# Side-chain substitutions in a nanobody against a SPINDLY-like protein

The site on this target poses a mixed chemical problem. Its largely helical surface sets aromatic and aliphatic side chains among acidic and basic ones, so a binder must cover nonpolar patches while accommodating charges of both signs. The target is a putative SPINDLY-like UDP-N-acetylglucosamine--peptide N-acetylglucosaminyltransferase from the NPAAA clade, possibly just one domain of it.

Target sequence: MIYLEQSYQKALQLDPTYKAAAECLAIVLTDIGTNIKLAGNTQEGIQKYFEALKIDPHYAPAYYNLGVVYSEMMQYDMALTFYEKAASERPMYAEAYCNMGVIYKNRGDLEAAITCYERYTIYLELALLLTSQVLHEVFCFD

Starting nanobody sequence: DVQLVESGGGLVQPGGSLRLSCAASESISDDDIMAWYRQGPGEQRELVAVIISADKIGYADSVKGRFTISRDNAKNMVYLLMSNLRPEDTAVYYCNRDMDNPWGQGTQVTVSS

Modelled complex:
């Protein structure tokens, strides 16, 4: 993880417009952040998620992981804000809606919870349909 | 590196109001995550309010309904309007972009009778 981070950072120092390196660095920084958080270093993990977003402000998984960590800290309004941003960056982000639904359910806002779970279900069904269509197209052209 | 300078802190009575200001040395874009943090004595810095991109705004549960974060892109300013202040709001308040170093000196808010 550290060596991959350093390699992608050096690539971006040499060419700041290297889009593939930026995308990979955001992934690596986010994974490092999750490992740090799971080791009990929550604030350091959060910092890594923000570093990922500095590299790629549209990287939905970093916003999603910020939502998870603030939910674990029982900061539910903050968590919802990050989950909403994750869903806006990736509109079919089913996990974000599922976790938002859990927050609303636990707060007694059952109407909002149902809305979130309905979107979760719809996006899971769409993801399965799109995966089946892609596999069918590949098979048909072989 | 953007420099951020906090101001507007002071001594206020419980129930009072303050407006904190954050002046940025560079233009603030819609992609910047602008936030207010606070740190009490012997405590870790905690996120109080955040503006994510254009209009996603989040608050710590302890301040929701009392604090309002806002931005003025024309002036490169971020604000924190604090109302109905409580003694537990006593802290050094910091403005920051993307949780990035370096942090400013902050502005002290003290709420006491």
């Amino acid at each position: 993880m550290i060596y991959l981070e350093q390699s992608y950072q050096k690539a971006l120092q040499l060419d700041p417009t290297y889009k593939a390196a930026a995308e990979c660095l955001a992934i690596v920084l986010t994974d490092i952040g999750t490992n740090i958080k799971l080791a009990g270093n929550t604030q350091e993990g959060i910092q890594k998620y923000f570093e990922a977003l500095k590299i790629d402000p549209h990287y939905a998984p970093a916003y999603y992981n910020l939502g998870v960590v603030y939910s674990e800290m029982m900061q539910y309004d903050m968590a919802l804000t990050f989950y909403e941003k994750a869903a806006s960056e990736r509109p079919m982000y089913a996990e974000a809606y599922c976790n938002m639904g859990v927050i609303y359910k636990n707060r007694g806002d059952l109407e909002a919870a149902i809305t979130c779970y309905e979107r979760y279900t719809i996006y899971l069904e769409l993801a399965l349909l799109l995966t089946s269509q892609v596999l069918h197209e590949v098979f048909c052209f072989d | 590196d953007v420099q951020l300078v906090e101001s507007g802190g002071g001594l206020v009575q419980p129930g009072g109001s303050l407006r904190l200001s954050c002046a940025a040395s560079e233009s603030i874009s819609d992609d910047d995550i602008m936030a207010w943090y606070r740190q009490g004595p012997g405590e870790q810095r905690e996120l109080v309010a955040v503006i994510i991109s254009a209009d996603k705004i989040g608050y710590a549960d302890s301040v929701k309904g009392r604090f309002t974060i806002s931005r003025d892109n024309a002036k490169n300013m971020v604000y924190l309007l604090m109302s109905n202040l409580r003694p537990e709001d006593t802290a050094v308040y910091y403005c920051n972009r993307d949780m990035d170093n370096p942090w400013g000196q902050g502005t002290q808010v003290t709420v006491s009778s």

Residues are numbered sequentially along each chain, not by an antibody scheme. Each candidate carries one substitution and is compared with the parent, the best design up to that point. All structures and binding effects are computed estimates that only experiments could confirm.

## 1. Methionine 99 to glycine

Changing methionine 99 to glycine in CDR3 is predicted to be beneficial. The methionine lies against target Ile46, Gln47 and Phe50, whereas the glycine hydrogen-bonds to Gln47 through its backbone. Binder Ser53 loses its hydrogen bond to target Lys85, and binder Arg97 comes near the like-charged target Lys54. Removing the side chain may let the loop settle closer to the helix, outweighing these costs. This candidate becomes the parent.

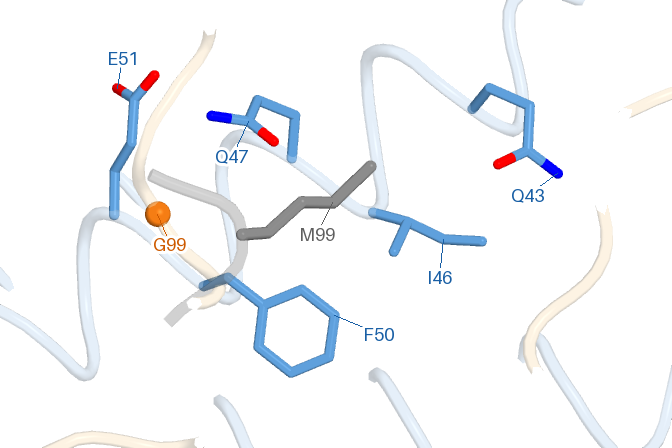
Methionine 99 (gray, old) to glycine (orange, new), with target Gln43, Ile46, Gln47, Phe50 and Glu51 in blue. Throughout, dashed lines are the polar contacts of just the one model drawn; some don't hold up in repeat predictions, and the text doesn't count them.

## 2. Tyrosine 59 to isoleucine

Predicted binding is much weaker with tyrosine 59 changed to isoleucine in CDR2. The tyrosine only grazes target Asp77 and Met78, yet the candidate has no reliable bound arrangement. Such light contact does not explain the loss; the ring may support the nanobody's own structure.

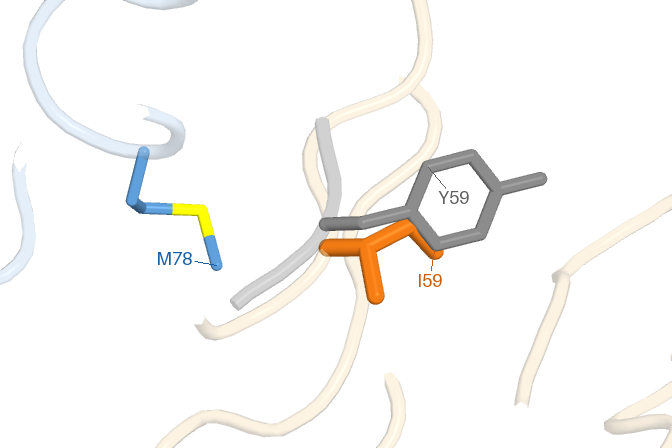
Tyrosine 59 to isoleucine, beside target Met78.

## 3. Valine 50 to alanine

The CDR2 substitution of valine 50 to alanine ranks far worse. Valine rests on target Met78, and with alanine the complex cannot be modelled with confidence. A lone methyl group probably leaves this nonpolar contact underfilled.

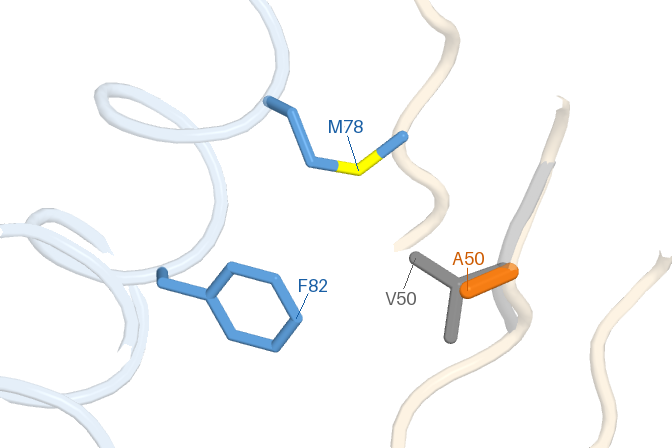
Valine 50 to alanine, overlaid on the parent's pose, with target Met78 and Phe82.

## 4. Aspartate 98 to leucine

Changing aspartate 98 to leucine in CDR3 is expected to hurt. Both side chains lie against target Phe50, but with leucine, binder Asp31 leaves target Pro57, binder Ile33 leaves Phe50, and the backbone bond from binder Gly99 to target Gln47 disappears. Although leucine is a natural partner for an aromatic ring, here it seems to displace its neighbors.

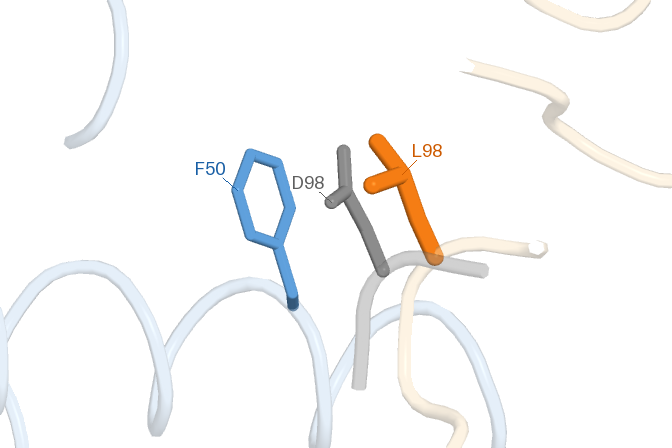
Aspartate 98 to leucine, beside target Phe50.

## 5. Glycine 58 to serine

With glycine 58 changed to serine in CDR2, the candidate ranks far worse. The glycine makes marginal contact with target Met78 and Thr81, and the serine version yields no dependable pose. There may be no room for even a small side chain, or the backbone may need glycine's conformational freedom.

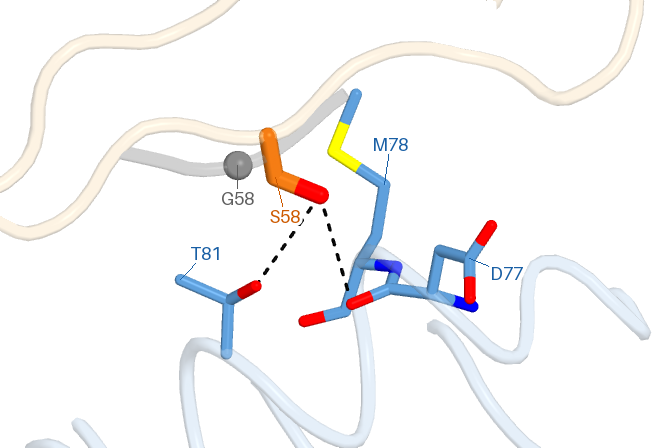
Glycine 58 to serine, with target Asp77, Met78 and Thr81.

## 6. Arginine 97 to tryptophan

The CDR3 substitution of arginine 97 to tryptophan is predicted to be deleterious. It removes a positive charge near target Lys54, but the tryptophan finds no persistent contact with the target. The contacts do not account for the decline, though a bulky ring could disturb the base of the loop.

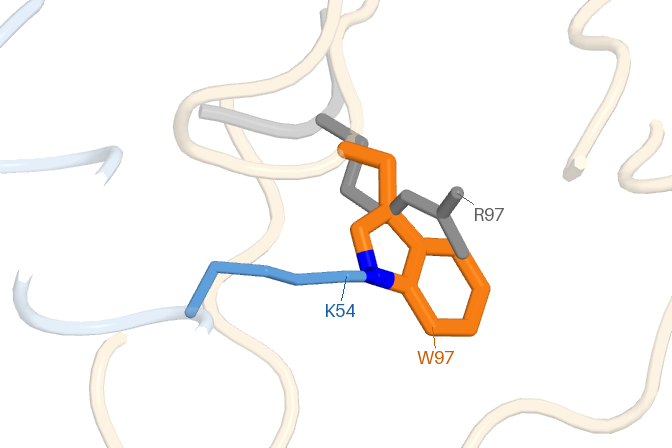
Arginine 97 to tryptophan, near target Lys54.

## 7. Arginine 97 to glutamate

Changing arginine 97 to glutamate is predicted to be neutral. The glutamate only brushes target Lys54, while binder Lys56 gains a salt bridge to target Glu84. Since reversing the charge brings no clear benefit, repulsion between the arginine and Lys54 is probably minor. The parent keeps arginine.

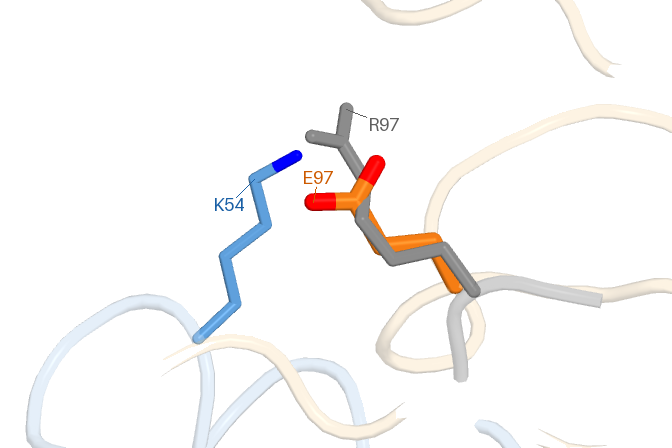
Arginine 97 to glutamate, near target Lys54.

## 8. Glycine 58 to tryptophan

Substituting glycine 58 to tryptophan is expected to hurt severely. In place of glycine's light contact with target Met78 and Thr81, no credible complex emerges. A position that does not accept serine is unlikely to have space for an indole ring.

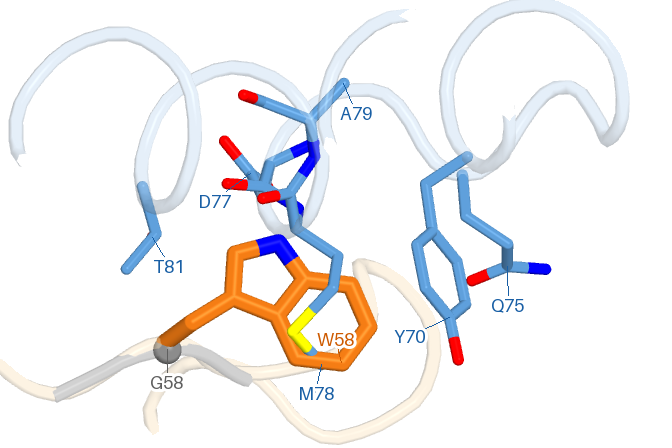
Glycine 58 to tryptophan, overlaid on the parent's pose, with target Tyr70, Gln75, Asp77, Met78, Ala79 and Thr81.

## 9. Isoleucine 33 to phenylalanine

In CDR1, changing isoleucine 33 to phenylalanine makes predicted binding much weaker. Isoleucine fits against target Phe50 and Leu53, whereas the phenylalanine candidate cannot be placed reliably. Both residues are hydrophobic, so the likely difficulty is the size and shape of the ring.

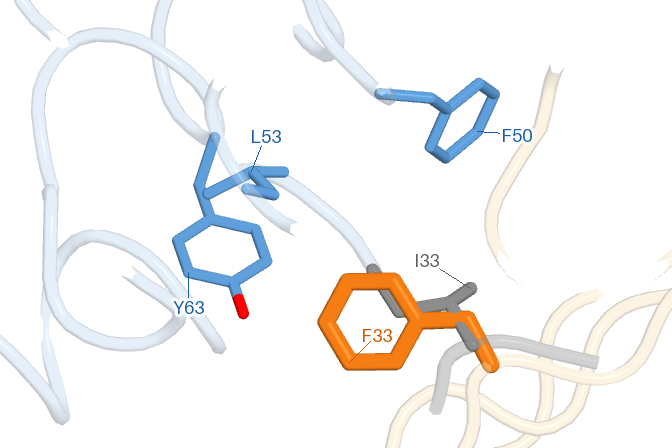
Isoleucine 33 to phenylalanine, with target Phe50, Leu53 and Tyr63.

## 10. Isoleucine 57 to lysine

Changing isoleucine 57 to lysine in CDR2 is expected to help. Either residue merely skims target Thr81, but the adjacent binder Lys56 now lies against Thr81 and forms a salt bridge with target Glu84. The benefit appears indirect, perhaps because lysine suits an exposed position and lets its neighbor settle. The salt bridge may not be the whole explanation, since it also appears in the neutral candidate 7. This design becomes the parent, carrying Gly99 and Lys57.

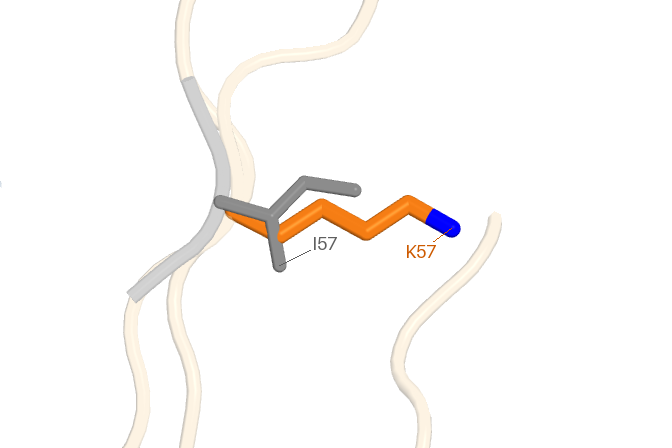
Isoleucine 57 to lysine, with no target residue near enough to be drawn.

## 11. Serine 53 to threonine

The CDR2 substitution of serine 53 to threonine ranks far worse. Both residues sit at the edge of contact with target Lys85, but binder Lys56 loses its packing against target Thr81 and its salt bridge to target Glu84. Threonine branches right next to the backbone, which may distort this turn.

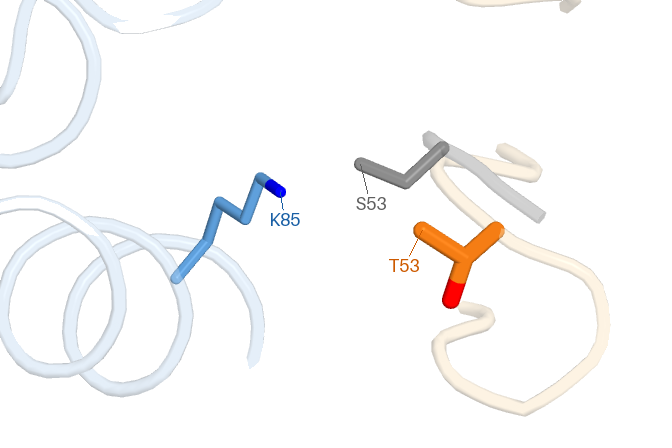
Serine 53 to threonine, beside target Lys85.

## 12. Aspartate 31 to leucine

Changing aspartate 31 to leucine in CDR1 is predicted to be strongly deleterious. The aspartate lies against target Pro57, and without it no convincing pose is found. That contact alone does not explain why leucine fares so poorly; the carboxylate may help shape the loop or keep this edge solvated.

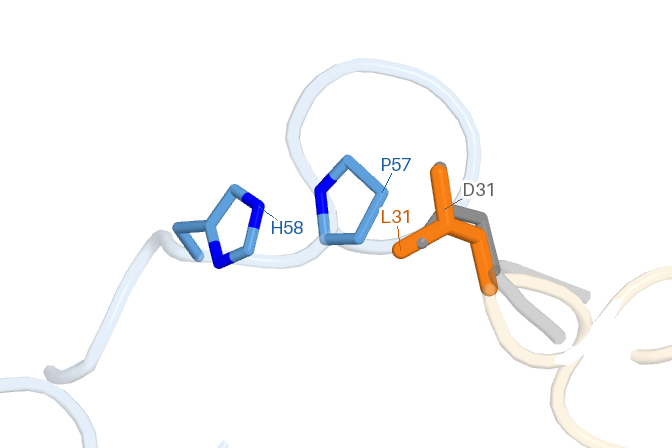
Aspartate 31 to leucine, with target Pro57 and His58.

## 13. Glycine 99 to tyrosine

Predicted binding is weaker when glycine 99 is changed to tyrosine. The backbone bond to target Gln47 gives way to a hydrogen bond with target Gln43 and packing against Ile46, Gln47 and Phe50. Elsewhere, binder Ile33 loses target Tyr63 and binder Asp61 loses target Gln75. As with methionine, a large side chain here makes local contacts but seems to compromise the overall fit.

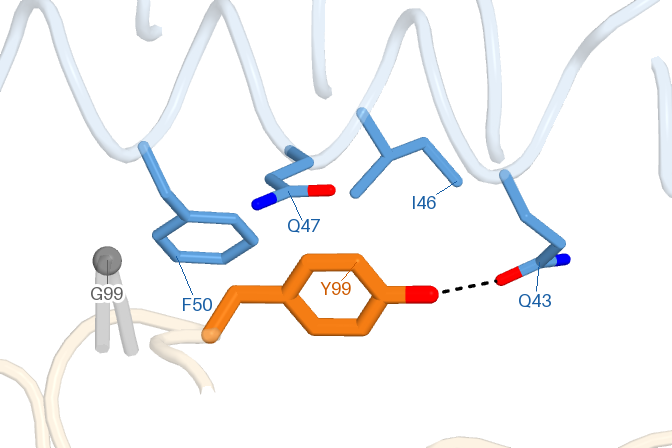
Glycine 99 to tyrosine, with the old binder overlaid on the new pose and target Gln43, Ile46, Gln47 and Phe50 shown.

## 14. Glycine 58 to aspartate

Substituting glycine 58 to aspartate ranks far worse. Glycine's close approach to target Met78 and Thr81 is again replaced by an undetermined pose. Nearby target Asp77 could repel the new charge, but uncharged serine and tryptophan fare similarly, which points to space or backbone geometry as the shared cause.

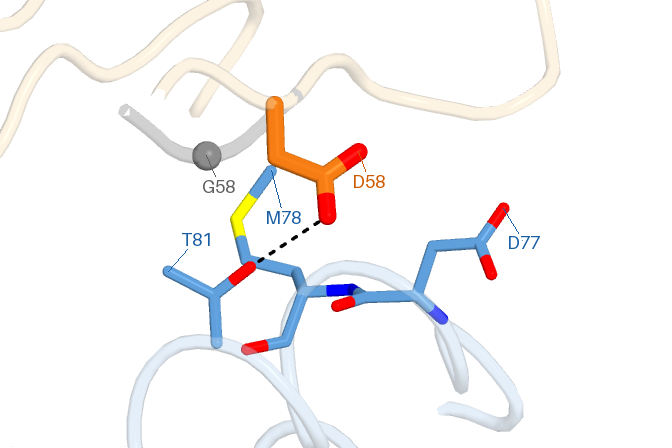
Glycine 58 to aspartate, with target Asp77, Met78 and Thr81.

## 15. Isoleucine 52 to leucine

With isoleucine 52 changed to leucine in CDR2, predicted binding is stronger. Both isomers nestle against target Tyr63, Phe82 and Lys85. Binder Ser53 gains a backbone hydrogen bond to Lys85, and binder Asp61 gains a salt bridge to target Arg107. In exchange, Asp61 gives up its backbone bond to target Gln75, and binder Ile33 moves off Tyr63. Shifting the branch point outward plausibly seats the loop better. Leu52 joins Gly99 and Lys57 in the new parent.

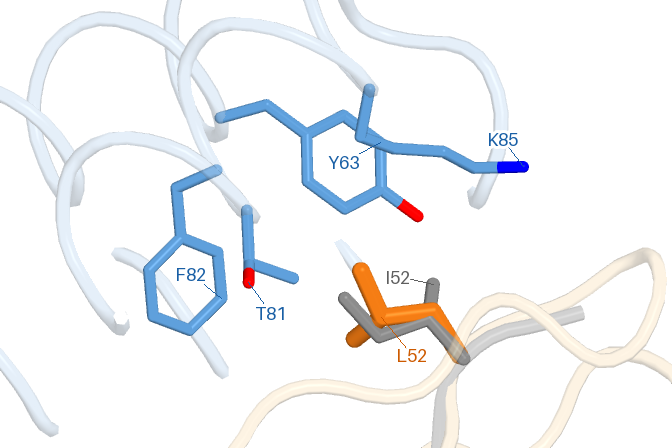
Isoleucine 52 to leucine, with target Tyr63, Thr81, Phe82 and Lys85.

## 16. Lysine 56 to glycine

The CDR2 substitution of lysine 56 to glycine is expected to hurt. Lysine lies along target Thr81 and Glu84 and pairs with the glutamate's charge, while glycine keeps no lasting contact. Binder Ser53 also loses its bonds to target Lys85, and binder Asp98 shifts from target Phe50 to Lys54. New contacts from binder Asp61 to target Gln75 and from binder Asp100 to Lys54 apparently do not compensate.

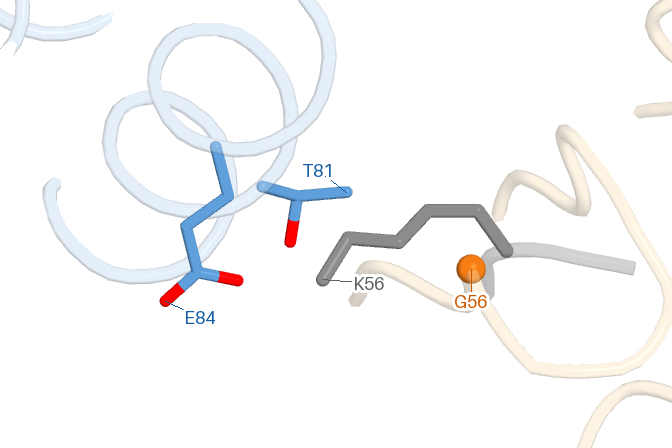
Lysine 56 to glycine, with target Thr81 and Glu84.

## 17. Aspartate 98 to asparagine

Changing aspartate 98 to asparagine leaves predicted binding about the same. Packing against target Phe50 fades to light contact with Phe50 and Lys54. Binder Asp100 settles against Lys54 as binder Arg97 moves away from it, and binder Ser53 loses its backbone bond to target Lys85. Together with the leucine result, this suggests that a small polar group matters more than its charge. Aspartate is retained.

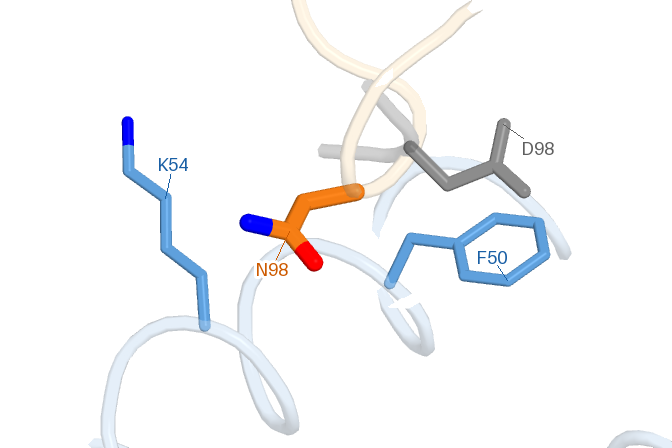
Aspartate 98 to asparagine, with target Phe50 and Lys54.

## 18. Serine 53 to asparagine

Substituting serine 53 to asparagine is predicted to be neutral. Like serine in this parent, asparagine hydrogen-bonds to target Lys85 through both backbone and side chain. Its tolerance suggests that threonine's problem is branching rather than size, although the two are tested on different parents. Serine stays.

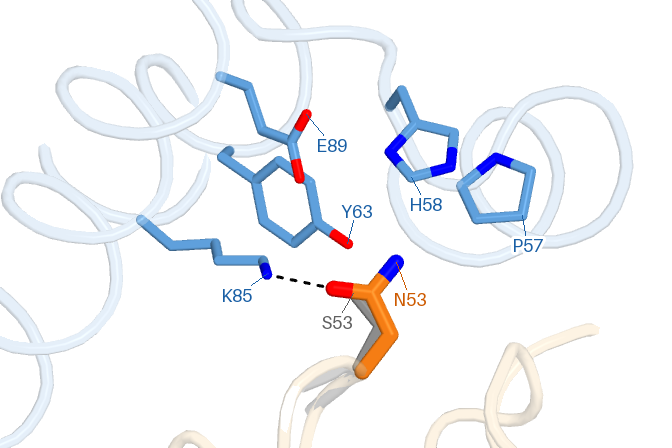
Serine 53 to asparagine, with target Pro57, His58, Tyr63, Lys85 and Glu89.

## The final design and what the target favors

The best design overall is candidate 15, which combines methionine 99 to glycine, isoleucine 57 to lysine and isoleucine 52 to leucine. It ranks far better than the starting nanobody, and its interface is predicted with confidence.

Final nanobody sequence: DVQLVESGGGLVQPGGSLRLSCAASESISDDDIMAWYRQGPGEQRELVAVILSADKKGYADSVKGRFTISRDNAKNMVYLLMSNLRPEDTAVYYCNRDGDNPWGQGTQVTVSS

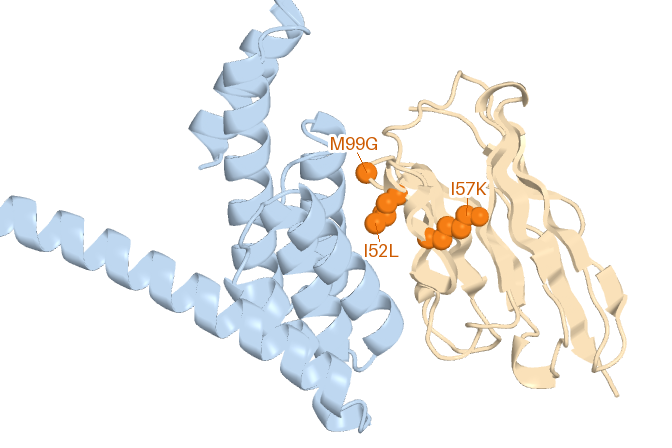
The final complex, with the target in pale blue, the binder in pale orange and side chains that differ from the start as orange spheres.

The predictions favor medium-sized aliphatic side chains over the target's nonpolar patches. Binder Ile33 covers target Phe50 and Leu53, Val50 covers Met78, and Leu52 meets Tyr63, Phe82 and Lys85. Framework Leu47, which is not varied here, lies against target Tyr70, Met78 and Phe82.

Around this core, the models favor polar partners: binder Lys56 for target Glu84, serine or asparagine at 53 for target Lys85, a small polar residue at 98, and Asp31 beside target Pro57. Lysine is preferred to isoleucine at 57, despite little direct contact. Further salt bridges, not probed by substitution, join binder Asp61, Lys64 and Asp100 to target Arg107, Asp77 and Lys54, respectively.

Glycine is favored at binder positions 58 and 99, where a close backbone approach seems worth more than side-chain contact. The predictions argue against adding side chains there, shrinking Val50 or Lys56, putting an aromatic ring at 33, and replacing Tyr59 with isoleucine or Ser53 with threonine. They also disfavor hydrophobic replacements for the charged residues at 31, 97 and 98.